# Antibody Fv designs against Mucilaginibacter PhoP

An aspartate marks this site on PhoP, a two-component response regulator from Mucilaginibacter: it carries a negative charge in a loop beside largely hydrophobic helices. All structures and binding outcomes here come from computation, and none has been measured.

Target sequence: MKTALIIEDDKDTLDILGYIVNDIGLKNVNSRTILTTHEIYELSPHIILLDHFLNMKLGDNLCLKIKSDPAIKHIPVIMLSTHLNIEVIAKKSLADTYLAKPFDIGDLTGLINTFII

Starting Fv: VH: QVQLVQSGGGVVQPRRSLRLSCAASGFTISSYSMHWVRQAPGKGLEWVAVIYSGNGNKYYADSVKGRFTVSRDNSKNTLYLQMNSLRAEDTSVYYCARLPTLKVGPKPPKKQSDTWGQGTLVTVSS VL: QPVLTQPPSASGSPGQRVTISCSGSSSNFRPLGVNWYQQLPGTAPKLLIYSNNQRASGVPDRFSGSKSGTSASLAISGLQSEDEAVYYCAAEILKGLITLVFGGGTKLTVL

The two are predicted to dock like this:
Amino acid sequence: MKTALIIEDDKDTLDILGYIVNDIGLKNVNSRTILTTHEIYELSPHIILLDHFLNMKLGDNLCLKIKSDPAIKHIPVIMLSTHLNIEVIAKKSLADTYLAKPFDIGDLTGLINTFII
Amino acid sequence: QVQLVQSGGGVVQPRRSLRLSCAASGFTISSYSMHWVRQAPGKGLEWVAVIYSGNGNKYYADSVKGRFTVSRDNSKNTLYLQMNSLRAEDTSVYYCARLPTLKVGPKPPKKQSDTWGQGTLVTVSS
Amino acid sequence: QPVLTQPPSASGSPGQRVTISCSGSSSNFRPLGVNWYQQLPGTAPKLLIYSNNQRASGVPDRFSGSKSGTSASLAISGLQSEDEAVYYCAAEILKGLITLVFGGGTKLTVL
Repeated sequence: MKTALIIEDDKDTLDILGYIVNDIGLKNVNSRTILTTHEIYELSPHIILLDHFLNMKLGDNLCLKIKSDPAIKHIPVIMLSTHLNIEVIAKKSLADTYLAKPFDIGDLTGLINTFII
Repeated sequence: QVQLVQSGGGVVQPRRSLRLSCAASGFTISSYSMHWVRQAPGKGLEWVAVIYSGNGNKYYADSVKGRFTVSRDNSKNTLYLQMNSLRAEDTSVYYCARLPTLKVGPKPPKKQSDTWGQGTLVTVSS
Repeated sequence: QPVLTQPPSASGSPGQRVTISCSGSSSNFRPLGVNWYQQLPGTAPKLLIYSNNQRASGVPDRFSGSKSGTSASLAISGLQSEDEAVYYCAAEILKGLITLVFGGGTKLTVL
């Protein structure tokens, strides 16, 4: 079974994202805090949903660290955010794509499916 | 102005098929999640199916799963419900509707609205 | 299959406040949002409340919604004769499927 790592500090949003990935057949691995690249390597997820935290800079930095690490840079990263400039932020962070909040469940499931086959 | 106009109902025998149509004007059907909801004579509302915006993921009520198929034709801006293997208990007024869907994230400041078709009667009788 | 239970009827006099309840049948029933619809005789339903307590566009302030646990409530204050209708609650459920479940409806009579 393929796995999705979900990094989101809001408990209610994290629970909903977990249900969404389970509904399309992925096992969720939830985190309310930033993980190190070593922790991500040990998890070896097939996709990462990376939400902006209260400290928006940390979300940007983690994505850059993932994409700079030869062992894990292949893992797709979707950035989720309410930020008006999320498109620019995602490009500078080398994220594979982004999705602006608020979004429909179908938008997220459709986007995930483009990466997991 | 936003409008949904339905067609395709009628009287059919059990185990036969029927296709309902729902033509949209005033908005692009593929940009919204679209629902089918039915109401048996003298009864309450029953959700039937949804086709989501974007890639068009589809979900069905257990009572119709495997027999009904929701689809859309974006060039005609039209929603369809293909109903196969019809049963007497499928007798209902069928509505198509644009309804608010669950969103992830903070609620947008703009209030949401719905749009319903006028309803189409399907009668399944021997 | 989840069931939403509503009282079959409710009544009130003009100017009064009426509350219509909606409760889930199962402890593992966890709706992500509750909507309320009004259906006048011979017409399609109309959305009043979405996401538990958000009024739809054009819906007056005297309609309000709330949710607590597995129960939801629609309140109508300043009751008017045109409020006589059937009211349905509906829940959005994400439990292996993304579905919408309607309650049985409550016929509101304005005396």

Numbering runs sequentially along each chain. Antibody residues are labelled heavy or light, and all others belong to the target. Each design modifies the reference, the best design so far, and is compared with it.

## 1. Heavy L102->Y

Heavy L102, in CDR-H3, packs against target I105. Here the substitution raises predicted binding and is carried forward. Tyrosine keeps that contact, and its broader ring may cover the hydrophobic helix surface more fully.

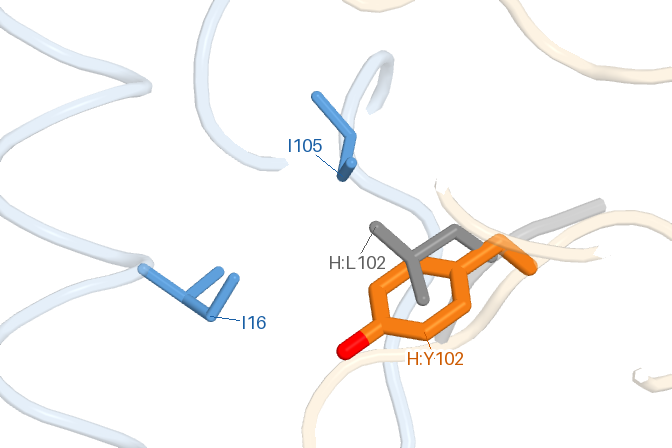
Heavy L102->Y beside target I16 and I105, with the old side chain gray, the new one orange and target residues blue. Dashes in these pictures mark polar contacts in a single prediction; the text counts only contacts that most of the models share.

## 2. Heavy N55->E + heavy N57->T + light R30->I

In CDR-H2, heavy N55 grazes D107, G110 and L111, and heavy N57 hydrogen-bonds to the G106 backbone. Light R30, in CDR-L1, brushes Y19. Computed affinity stands above that of the reference, and all three substitutions are kept.

Heavy E55 lightly touches L111 and T114, heavy T57 preserves the hydrogen bond, and light I30 makes no lasting contact. These small shifts do not explain the gain or single out a contributor.

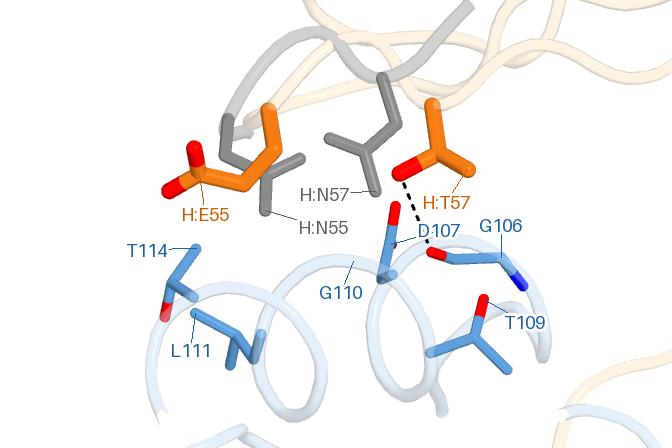
Heavy N55->E + heavy N57->T, with target G106, D107, G110, L111 and T114.

## 3. Heavy E55->Q + heavy Y59->T + heavy K103->W

Heavy E55 skims L111 and T114, and heavy Y59 hydrogen-bonds to T109. Heavy K103 lies against P102 and F103 and forms a salt bridge with D104. The predicted result is far poorer binding, so the reference stays.

The complex cannot be modelled reliably. Losing the lysine's charge or the tyrosine's reach could matter, but the substitutions cannot be judged separately.

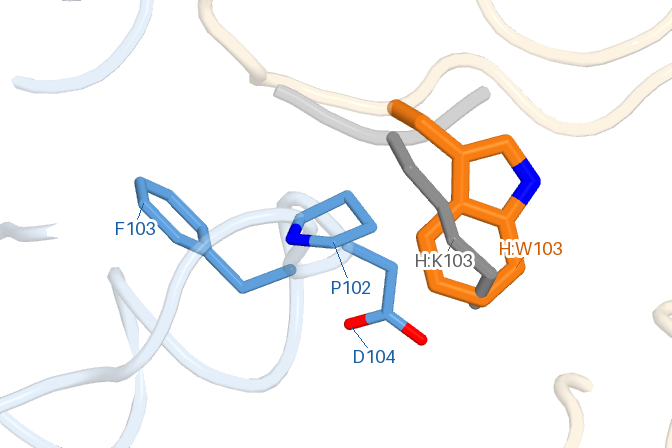
Heavy K103->W, with target P102, F103 and D104.

## 4. Heavy S33->M

Heavy S33, in CDR-H1, hydrogen-bonds to D104. The modelled consequence is a loss of binding, and serine is retained.

Methionine finds no stable contact. Heavy Y52 also leaves D104, and the hydrogen bonds from heavy T57 to G106 and heavy Y59 to T109 disappear. The longer side chain probably displaces CDR-H2 from the target.

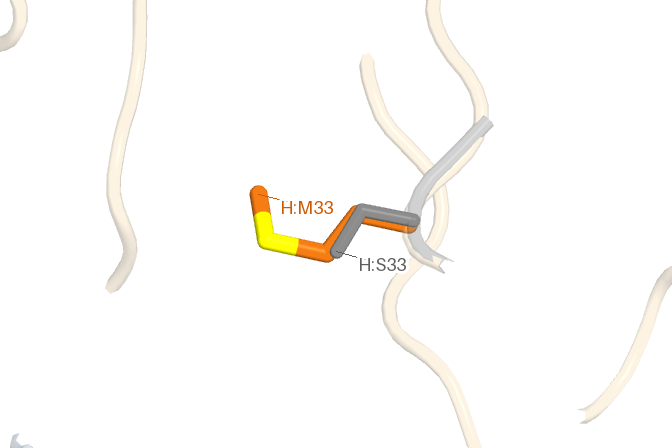
Heavy S33->M, with the old binder laid onto the new pose and no target residue near enough to draw.

## 5. Heavy G54->S + light K95->G

Heavy G54, in CDR-H2, has no consistent contact, while light K95, in CDR-L3, grazes D23. With this pair in place, the target is predicted to be engaged better, and the design becomes the reference.

Heavy S54 packs against D107, and its backbone and that of heavy S53 hydrogen-bond to this aspartate. The light G95 backbone bonds to D23. Heavy S33 loses its bond to D104, and light L94 leaves I105. Backbone amides suit carboxylates, so either loop could supply the gain.

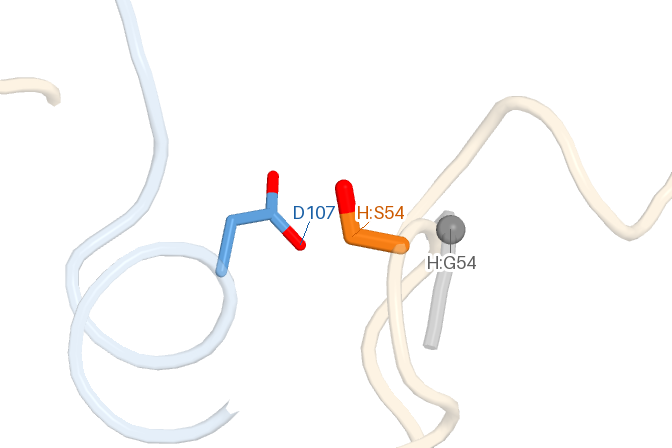
Heavy G54->S beside target D107.

## 6. Heavy E55->D

Heavy E55 now rests against G110, L111 and T114. The substitution is expected to weaken the complex and is dropped.

Aspartate reaches only G110. Heavy S53 loses its backbone bond to D107, although heavy S33 regains D104. Since the charge is unchanged, glutamate's extra length probably accounts for the difference.

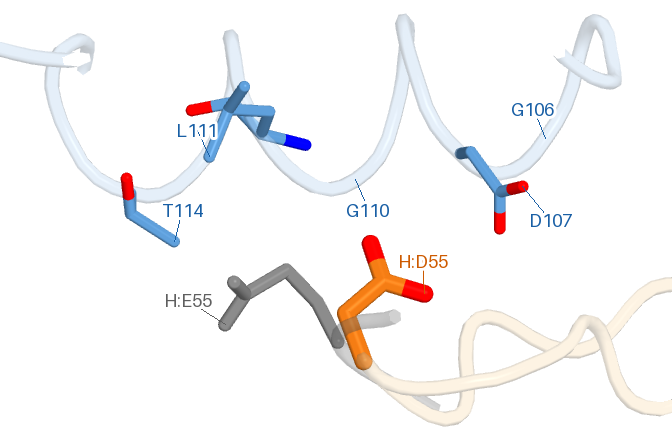
Heavy E55->D, with target D107, G110, L111 and T114.

## 7. Light L94->H

Light L94, in CDR-L3, packs against Y19 and D23. Here histidine lowers predicted binding, so leucine stays.

Histidine keeps those contacts and hydrogen-bonds to the Y19 backbone, while heavy S33 regains D104. The contacts do not account for the decline.

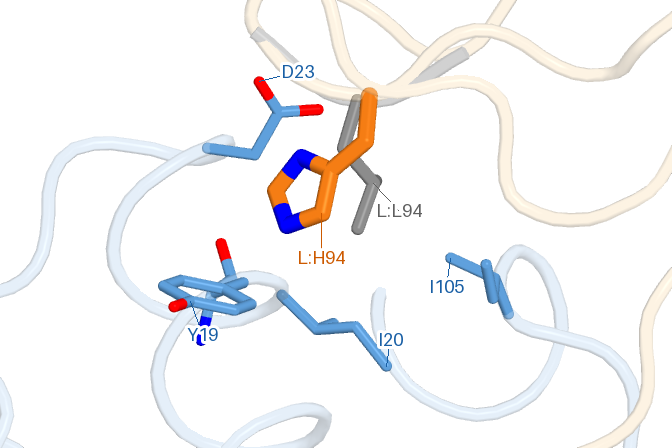
Light L94->H, with target Y19, I20, D23 and I105.

## 8. Heavy S33->D + heavy S53->A + heavy S54->R

Heavy S33 brushes D104, while heavy S53 and heavy S54 hydrogen-bond to D107. Computed affinity falls far below that of the reference, and the set is discarded.

Heavy R54 forms a salt bridge with D107, but heavy A53 only grazes it, and heavy E55 leaves L111. Heavy D33 puts a negative charge near D104. Repulsion and lost hydrogen bonds may both contribute.

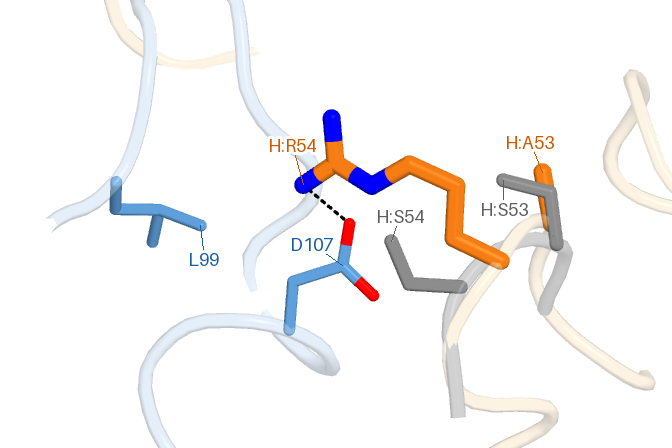
Heavy S53->A + heavy S54->R near target L99 and D107, with the old binder laid onto the new pose.

## 9. Heavy P100->V

Heavy P100, in CDR-H3, makes no lasting target contact. The predicted result is improved binding, and this design becomes the reference.

Valine also stays clear of the target. Heavy S54 gains a hydrogen bond to D107, while heavy T101 loses its bond to D104. The effect is presumably indirect, perhaps because removing proline's backbone constraint lets the loop settle differently.

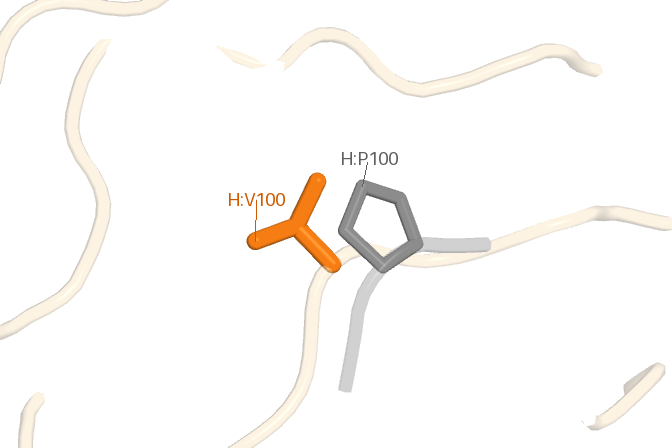
Heavy P100->V, with no target residue near enough to draw.

## 10. Light E92->I

Light E92, in CDR-L3, sits at the edge of I105. The substitution makes little difference to modelled binding and is not kept.

Isoleucine likewise only grazes I105. Heavy K103 loses its salt bridge with D104, light L32 leaves I105, and light L94 leaves D23. The contacts do not explain why these losses cost so little.

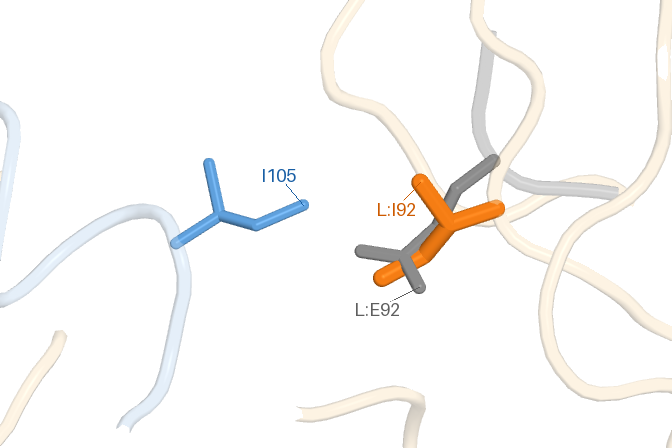
Light E92->I beside target I105.

## 11. Heavy G105->I

Heavy G105, in CDR-H3, passes lightly over K101 and P102. With isoleucine in place, the target is predicted to be engaged far worse, so glycine remains.

Isoleucine packs against P102, and heavy S33 and heavy T101 bond to D104, but heavy P106 comes off T82. The loop may need glycine's small size or backbone freedom to lie along the target.

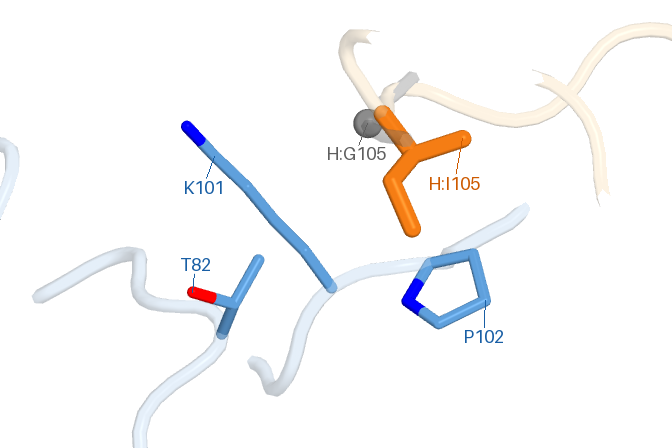
Heavy G105->I, with target T82, K101 and P102.

## 12. Light L94->H

The substitution from design 7 recurs, now alongside heavy V100, with light L94 still against Y19 and D23. It is expected to leave the complex about as strong, and the reference is unchanged.

Histidine now packs only against D23. Its effect may depend on the surrounding loops, but neither setting favors it over leucine.

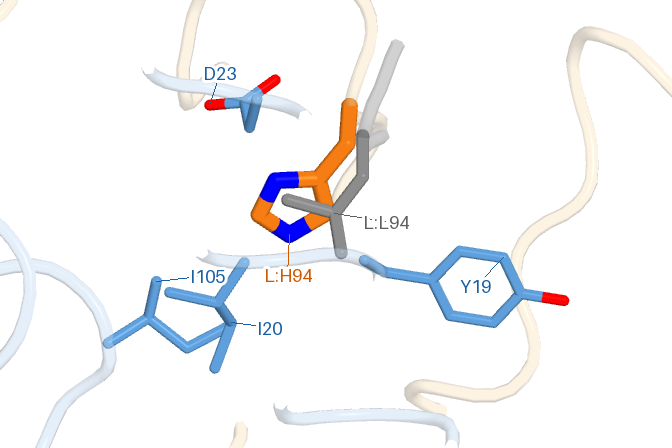
Light L94->H, with target Y19, I20, D23 and I105.

## 13. Heavy I29->V + light E92->I + light L100->F

Heavy I29 in CDR-H1 and light L100 in CDR-L3 have no steady contacts, and light E92 brushes I105. Here the substitutions keep predicted binding roughly steady, and none is adopted.

Light I92 now packs against I105, while the other two remain off the target. The contacts lost in design 10 vanish again, so the added packing may simply replace existing interactions.

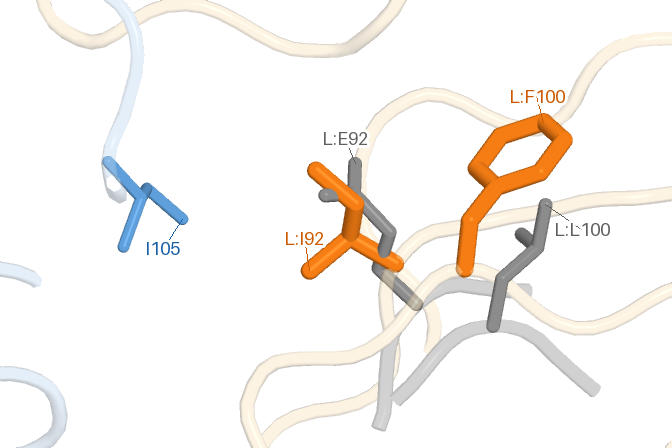
Light E92->I + light L100->F, with target I105.

## 14. Heavy S33->R

Heavy S33 touches D104 only lightly. Computed affinity with arginine stands far below that of the reference, so serine stays.

Arginine packs against D104 and forms a salt bridge with it, but heavy K103 loses its own bridge and light L94 leaves D23. Together with methionine and aspartate, this suggests a position with little room for anything larger than serine, whatever the charge.

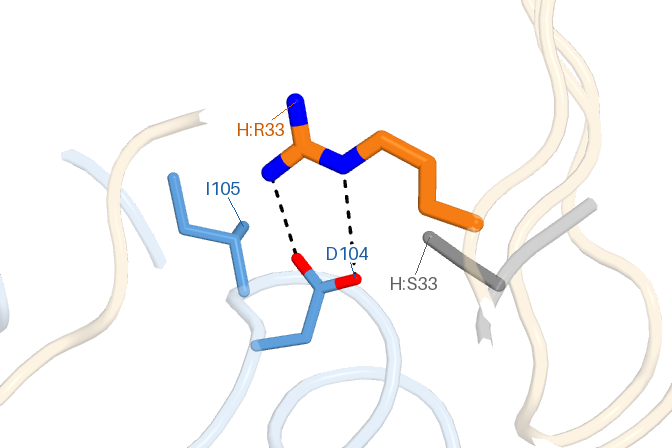
Heavy S33->R, with target D104 and I105.

## 15. Light G95->Q

Light G95 hydrogen-bonds to D23 through its backbone. Predicted binding is essentially unaffected, and the reference stands.

Glutamine makes the same backbone bond, which probably explains why the added side chain matters little.

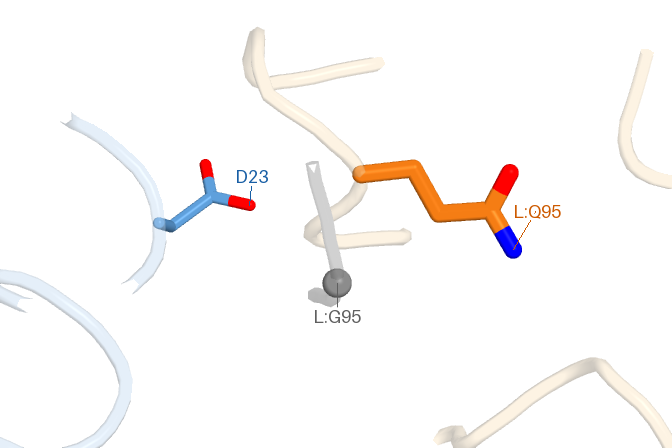
Light G95->Q beside target D23.

## What the target wants

Design 9 is the best overall, with a confidently modelled interface and predicted binding far better than at the start. It carries heavy G54->S + N55->E + N57->T + P100->V + L102->Y and light R30->I + K95->G.

Final Fv: VH: QVQLVQSGGGVVQPRRSLRLSCAASGFTISSYSMHWVRQAPGKGLEWVAVIYSSEGTKYYADSVKGRFTVSRDNSKNTLYLQMNSLRAEDTSVYYCARLVTYKVGPKPPKKQSDTWGQGTLVTVSS VL: QPVLTQPPSASGSPGQRVTISCSGSSSNFIPLGVNWYQQLPGTAPKLLIYSNNQRASGVPDRFSGSKSGTSASLAISGLQSEDEAVYYCAAEILGGLITLVFGGGTKLTVL

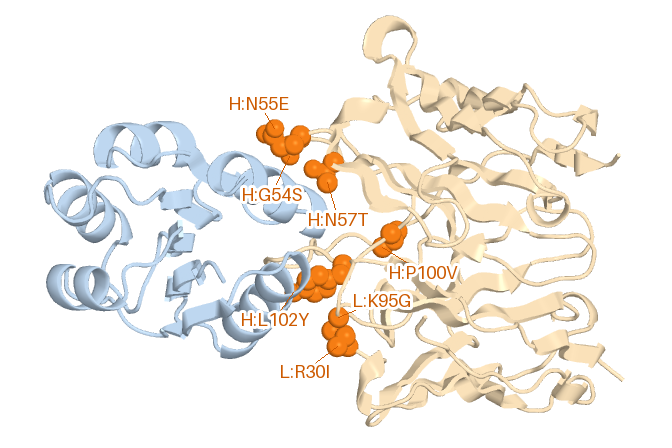
The final complex, with the target pale blue, the binder pale orange and side chains that differ from the start as orange spheres.

The predictions favor hydrophobic cover for I16 and I105 from heavy Y102 and light L32, with light I98 also on I105, and light P31 and light L94 against Y19. They favor neutral hydrogen-bond donors around two aspartates: heavy S53 and heavy S54 at D107, and the backbone of light 95 to 98 at D23. Along the helix, heavy E55 supplies the length to reach L111, and heavy Y59 bonds to T109.

At the target loop, heavy K103 pairs with D104, though some designs lose that bridge at little predicted cost. Heavy V104 bonds backbone to backbone with F103, and heavy P106 rests on T82. Away from the contacts, valine is preferred to proline at heavy 100.

The predictions argue against bulk or charge at heavy 33, a bulky replacement for heavy G105, and shortening heavy E55 to aspartate. A new salt bridge is no guarantee of better predicted binding when it disrupts existing contacts.